Scientist: The target is a STAS/SEC14 domain-containing protein from Asticcacaulis sp. AC460.

Target sequence: MSLVSVTVDETRRLITVRLIGNEPGQVYVDQALANYDRIDQPWRYNRLIDLRQYRGFMALSEIEQVGRYWAKRMVGRIERPRIALLTRDPLAHARIRSVGAMFTDIHFRAFKSRREAMDWLAEMEAAV

Starting minibinder: GPRRQRFYLTLPGGEELVIDAEIPDDEALERIFDFLDTVAENPRRFPTPDDVRAALRAAFPDL

Here is the predicted structure of the unmutated complex.
Amino acid sequence: MSLVSVTVDETRRLITVRLIGNEPGQVYVDQALANYDRIDQPWRYNRLIDLRQYRGFMALSEIEQVGRYWAKRMVGRIERPRIALLTRDPLAHARIRSVGAMFTDIHFRAFKSRREAMDWLAEMEAAV
Amino acid sequence: GPRRQRFYLTLPGGEELVIDAEIPDDEALERIFDFLDTVAENPRRFPTPDDVRAALRAAFPDL
Repeated sequence: MSLVSVTVDETRRLITVRLIGNEPGQVYVDQALANYDRIDQPWRYNRLIDLRQYRGFMALSEIEQVGRYWAKRMVGRIERPRIALLTRDPLAHARIRSVGAMFTDIHFRAFKSRREAMDWLAEMEAAV
Repeated sequence: GPRRQRFYLTLPGGEELVIDAEIPDDEALERIFDFLDTVAENPRRFPTPDDVRAALRAAFPDL
């Protein structure tokens, strides 16, 4: 069973993506990308990827699909959004270090605490 | 203070639901997320997007 929630908070300029369940990773990639397409100028928003209720496994090729999507959307953009992954899964924390080479112009960090993730995302807004 | 947020939901059947809501604080947002976990785990209780919307309105009357 799966549920994908994509929430846009205009005040914080934040997109929150929440994945729920244990379906194959491609299900979540397809649904997340479709929802990003519904958001006007999504590169202007930081992202919180909430994986706390995600019990599936996302293959490297599926992560690469998301990376290629954003590489295309970021062409010619000056924005440098921060992306926080919220999870206690140590595999996900280890994988963020290896994925970073694919996204050299994007700030990725993994967090176990929503408060710490939100504090880090807010640093971008305070610096403006 | 309350924050206006738009939820784009893709439900277990693949059906889509869009909700605009004023969310008073992060604790309220987490309660809504906990409710969505319940929806994902109980598709027979919430067979349609209208059932999900009705249940959200009943549980969170300020939405």

The structures and effects we discuss come from a prediction model, not from measurements, and may not reflect real binding.

Which direction does predicted affinity move with Q5H, L17A and F35W?

Colleague: Downward. On the binder's first strand, H5 lies against target T7 and D9, as Q5 does. Positions 17, in the second strand, and 35, in the first helix, have no steady target contact before or after. Binder Y8 loses target V8, perhaps because the binder's own packing changes.

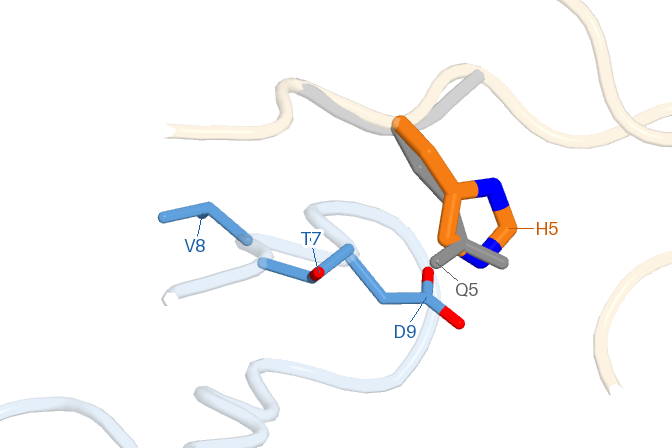
Q5H beside target T7, V8 and D9, with the old side chain gray, the new one orange and target residues blue. The close-ups each come from a single predicted structure, whose polar contacts are dashed; the text counts only contacts that most of the models share.

Scientist: Is the F7L, F33Q, L36T variant expected to bind worse than the incumbent, still our starting design?

Colleague: Yes, far worse, with no reliable placement on the target. In the incumbent, strand residue F7 meets target T7, while helix residues F33 and L36 cover target R18 and L3. Shrinking all three and making two polar may remove too much hydrophobic surface.

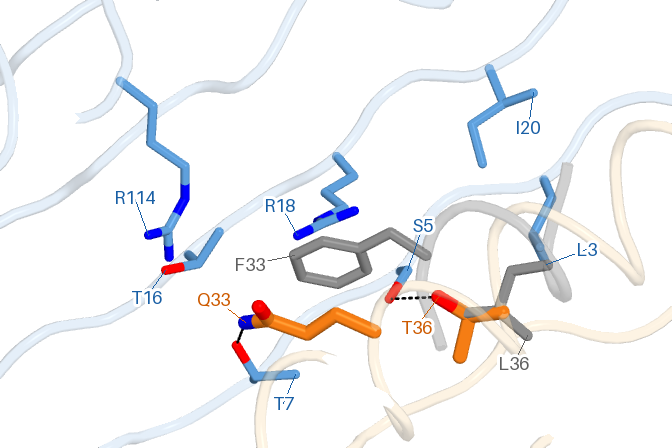
F33Q and L36T near target L3, R18 and I20.

Scientist: Is predicted binding improved by Q5H with L36I?

Colleague: It appears not; it worsens sharply, and the pose becomes uncertain. Isoleucine branches close to the backbone and may fit the helix or target L3 less well than leucine, though H5 could contribute too.

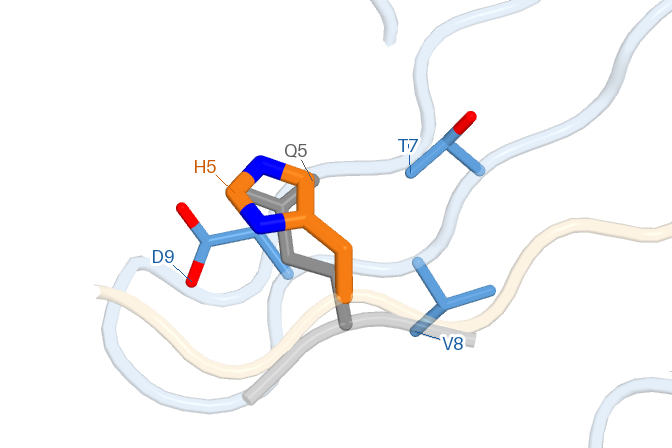
Q5H beside target T7, V8 and D9.

Scientist: Where do E16V and F33D send the modelled affinity?

Colleague: Down. On the second strand, V16 still touches target R38 but cannot keep E16's salt bridge. D33 gains a salt bridge to target R18, while binder D37 switches from R18 to target R55. The new charge pair apparently fails to cover the losses.

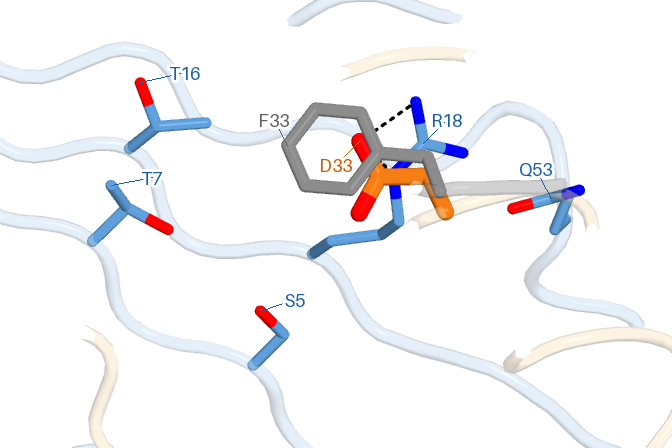
F33D near target T16, R18 and Q53.

Scientist: Does the F7H, P12T, E16D candidate bind worse in the prediction?

Colleague: Yes, much worse, and no pose is trustworthy. It alters F7 against target T7, loop residue P12 against target M1, and the reach of the acid pairing with target R38. Any of these could be responsible.

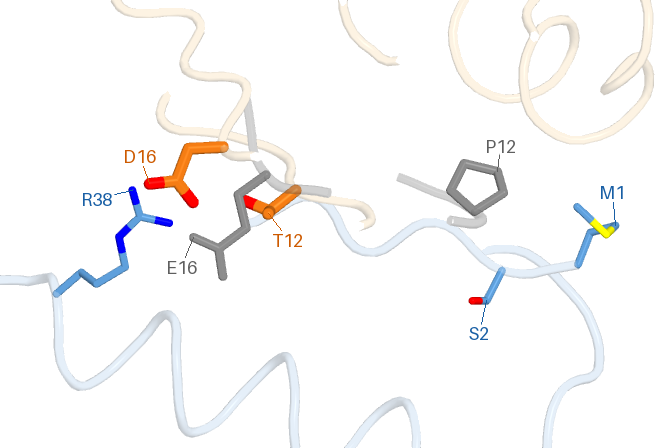
P12T and E16D laid onto the earlier design's pose, with target M1, S2 and R38.

Scientist: Are R6E, Y8H and L9F expected to improve the binder?

Colleague: It appears not; binding worsens. The first strand slips along the target: H8 pairs its backbone with target V4, whereas Y8 pairs with V6. E6 trades backbone pairing with target V8 for a bond to S5 and a salt bridge to R38, and F9 moves from target S5 to M1 and L3. Losing tyrosine's broad contact with target V6, V8, N35 and R38 may let the strand slide.

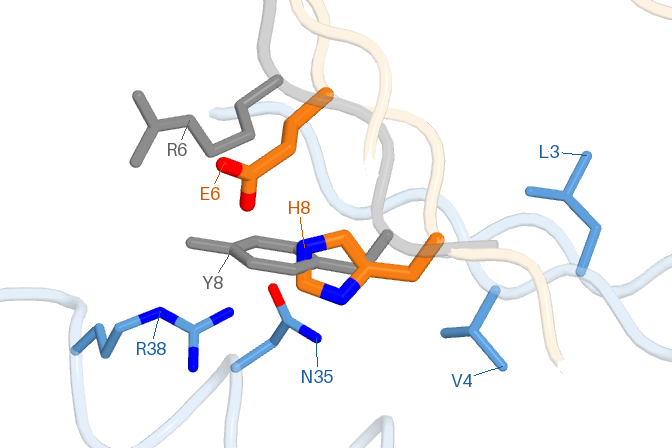
Y8H and R6E with target V4, N35 and R38, the old binder laid onto the new pose.

Scientist: Which way does computed affinity go with R4P, Q5H and E41A?

Colleague: Upward, so this becomes the incumbent. H5 keeps target T7 and D9 and now hydrogen-bonds to D9. P4 only grazes the target, much like R4, but may stiffen the strand's start. Helix residue A41 newly brushes target M1. Since Q5H also appears in two losing candidates, it cannot take the credit alone.

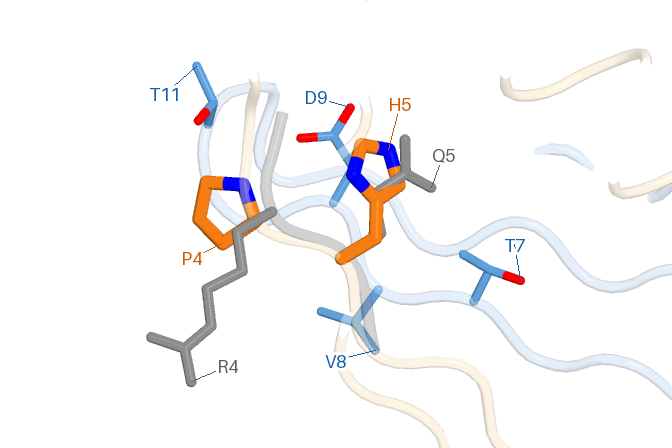
Q5H and R4P along target T7, V8, D9 and T11.

Scientist: Is the P12G, L29A variant predicted to be worse than the new incumbent?

Colleague: Yes, by a wide margin, with no dependable pose. In the incumbent, P12 rests on target S2 and helix residue L29 just reaches target R114. Those contacts are modest, so a floppier loop or poorer internal packing may matter more.

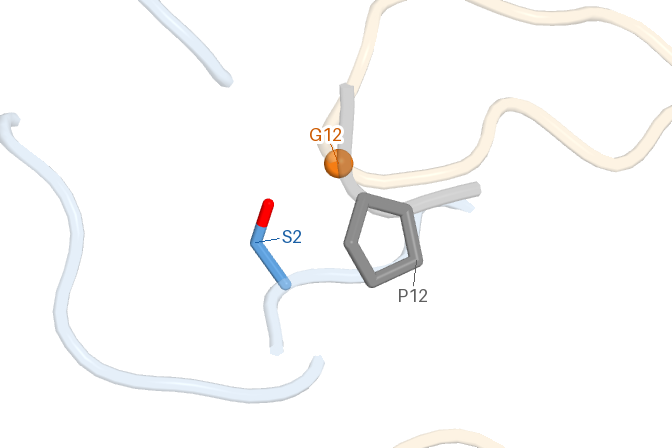
P12G beside target S2.

Scientist: Do L11V and E30S improve modelled binding?

Colleague: It appears not; it weakens. Strand position 11 exchanges light contact with target S2 and L3 for contact with M1. In the helix, S30 loses E30's salt bridge to target R114, a plausible cost of swapping in a short, neutral side chain.

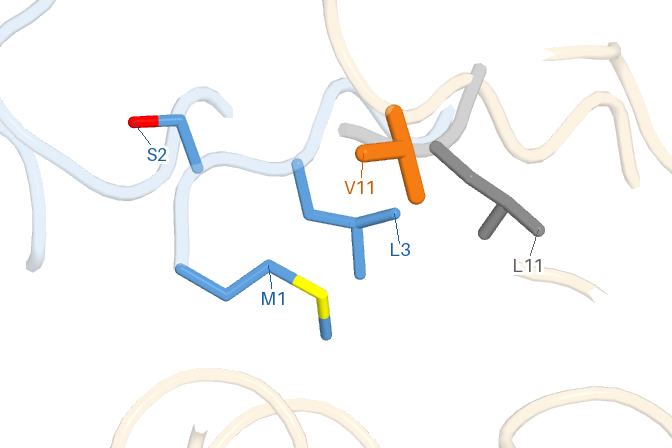
L11V near target M1, S2 and L3.

Scientist: What happens to predicted affinity with P12Y and F33Q?

Colleague: It falls steeply, and the binder cannot be placed with confidence. Tyrosine may crowd the loop by target S2, while glutamine offers target R18 neither an aromatic face nor a negative charge.

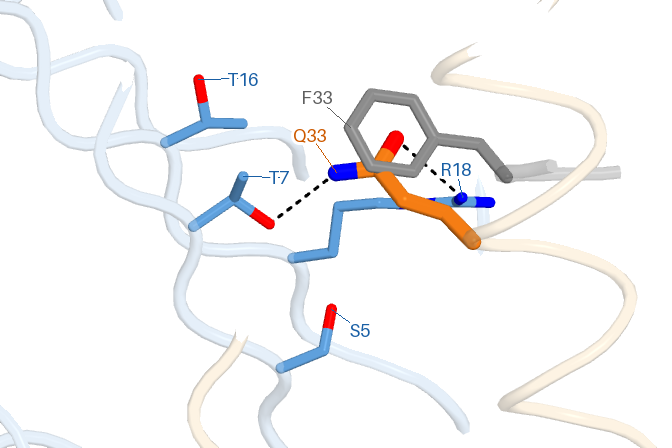
F33Q near target T7, T16 and R18.

Scientist: Is the H5F, F7L, A40S candidate expected to be worse?

Colleague: Yes, far worse. F5 retains target T7 but loses D9, having no side-chain group to make that hydrogen bond. L7 still meets target T7. Helix residue S40 keeps target L3 and bonds to M1's backbone, but leaves I20; a hydroxyl may suit that greasy patch poorly.

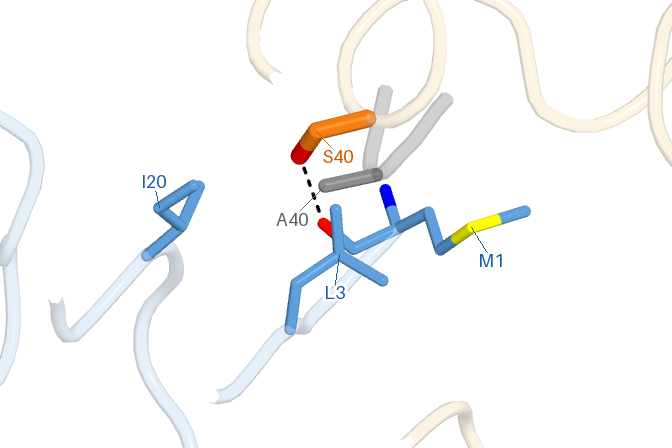
A40S with target M1, L3 and I20.

Scientist: Is the binder improved by R3H and F33Q, according to the model?

Colleague: It appears not; binding drops heavily. At the strand's start, H3 keeps R3's contact with target T11 and no longer holds a full positive charge near target R12. Q33 still touches target R18 but loses a backbone hydrogen bond there, and binder T10 unpairs from target V4. Those losses seem to outweigh any relief from repulsion.

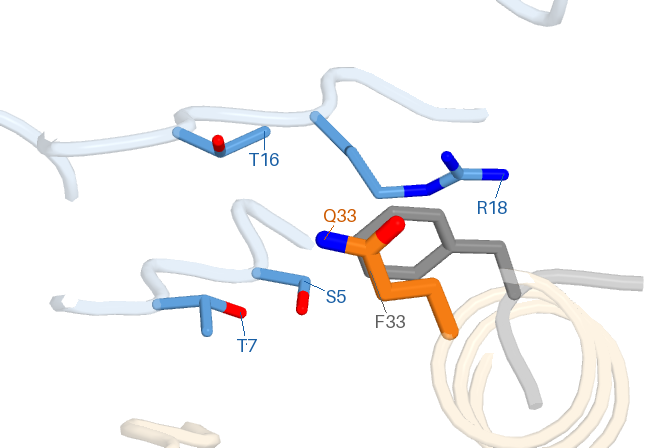
F33Q beside target S5, T16 and R18.

Scientist: In which direction do F33D and T38E move the expected affinity?

Colleague: Upward, and both carry forward. D33 preserves F33's contacts with target R18 and adds a salt bridge, although binder E30 loses its bridge to target R114. Helix position 38 has no steady target contact either way. Unlike the earlier F33D candidate, this one keeps the salt bridges from binder E16 and D37, which may explain the difference, though other substitutions differ too.

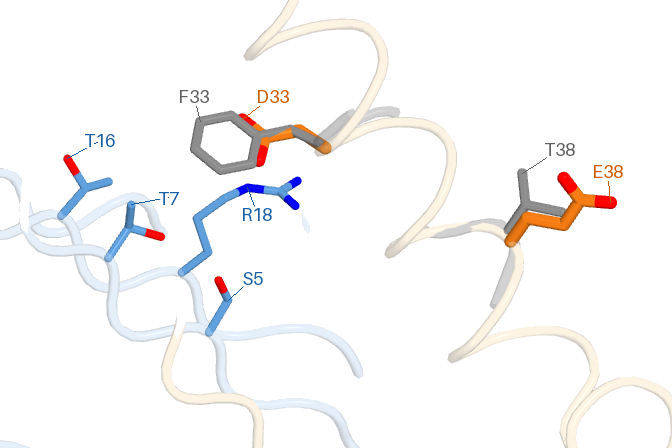
F33D and T38E, with target T7, T16 and R18.

Scientist: Does the L9Y, T10M variant bind worse in the model?

Colleague: Yes, much worse, in a different pose. Y9 moves from target S5 to T7, and M10 pairs with target V6 instead of V4. T10 touches target Q31 and hydrogen-bonds to N35, whereas methionine reaches R38 and I39. That small polar residue probably helps set the strand's alignment.

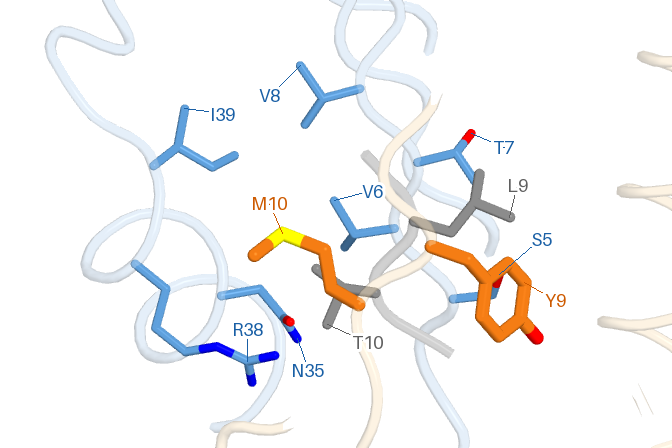
T10M and L9Y with target V6, T7, R38 and I39, the old binder laid onto the new pose.

Scientist: Are R3F and V18A a predicted improvement?

Colleague: It appears not; binding is far poorer and the pose unresolved. In the incumbent, R3 meets target T11 and second-strand V18 only skims target R38. These contacts hardly explain the loss; alanine may undermine the binder's fold.

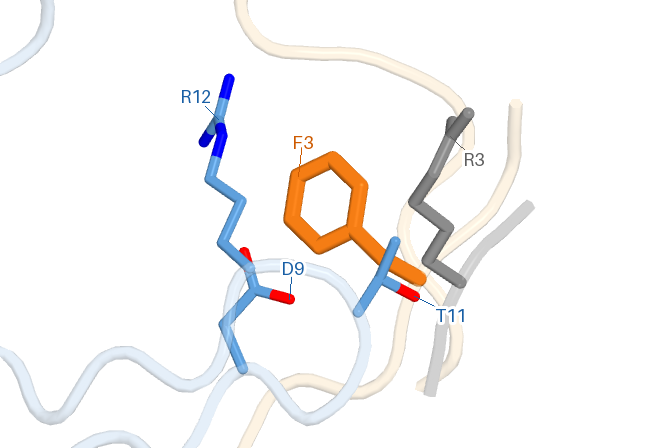
R3F laid onto the earlier design's pose, near target D9, T11 and R12.

Scientist: How does computed affinity respond to I23V and L56F?

Colleague: It rises, giving a new incumbent. Neither position 23 in the second strand nor 56 in the second helix has steady target contact, before or after. Better internal packing is possible, but the interface offers no explanation.

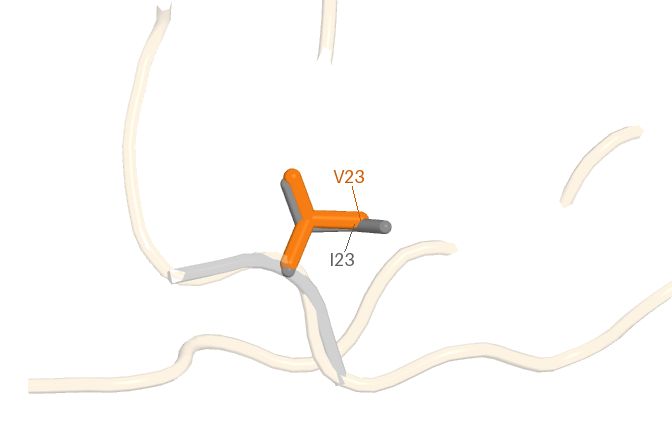
I23V, with no target residue close enough to be drawn.

Scientist: Is the D33F, D37N candidate predicted to be worse?

Colleague: Yes, far worse. F33 still lies against target R18 and N37 hydrogen-bonds to it, but both salt bridges vanish, and binder V39 leaves target L3. Removing D33's repulsion with target D50 apparently cannot compensate.

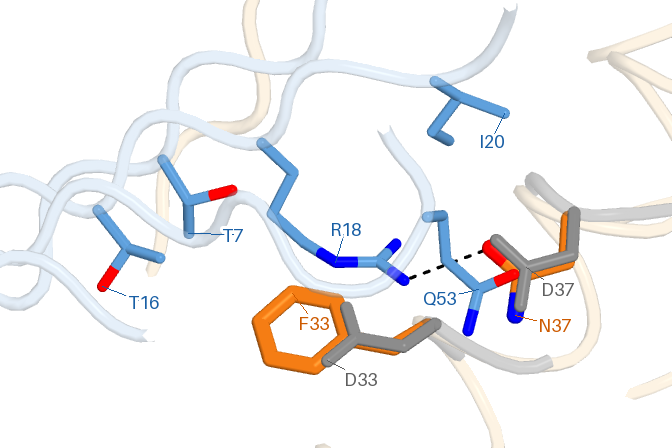
D33F and D37N around target R18, I20 and Q53.

Scientist: Which design comes out best overall?

Colleague: The one carrying R4P, Q5H, I23V, F33D, T38E, E41A and L56F. It is predicted to bind far better than the start, with a confidently modelled interface.

Final sequence: GPRPHRFYLTLPGGEELVIDAEVPDDEALERIDDFLDEVAANPRRFPTPDDVRAAFRAAFPDL

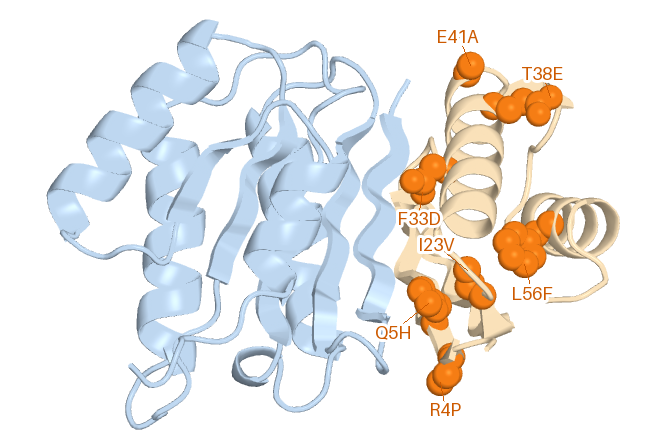
The final complex, with the target pale blue, the binder pale orange and side chains that differ from the start as orange spheres.

Scientist: What does this target want from a binder?

Colleague: The predictions favor a strand paired along the target's own, with binder P4, R6, Y8 and T10 bonding to the backbone of target E10, V8, V6 and V4. They favor a broad aromatic at 8, a small polar residue at 10, a hydrogen-bonding partner for target D9 at 5, and keeping F7 and P12.

Target arginines suit acidic partners: binder E16 for R38, D26 for R12 and R114, and D33 and D37 for R18. The hydrophobic patch at target L3 and I20 suits compact nonpolar residues, here binder V39 and A40.

They disfavor enlarging positions 9 and 10 together, removing both acids beside target R18, glutamine at 33, replacing L36, and trimming L17, V18 or L29 to alanine. Every candidate combines substitutions, so these preferences for individual positions remain inferences.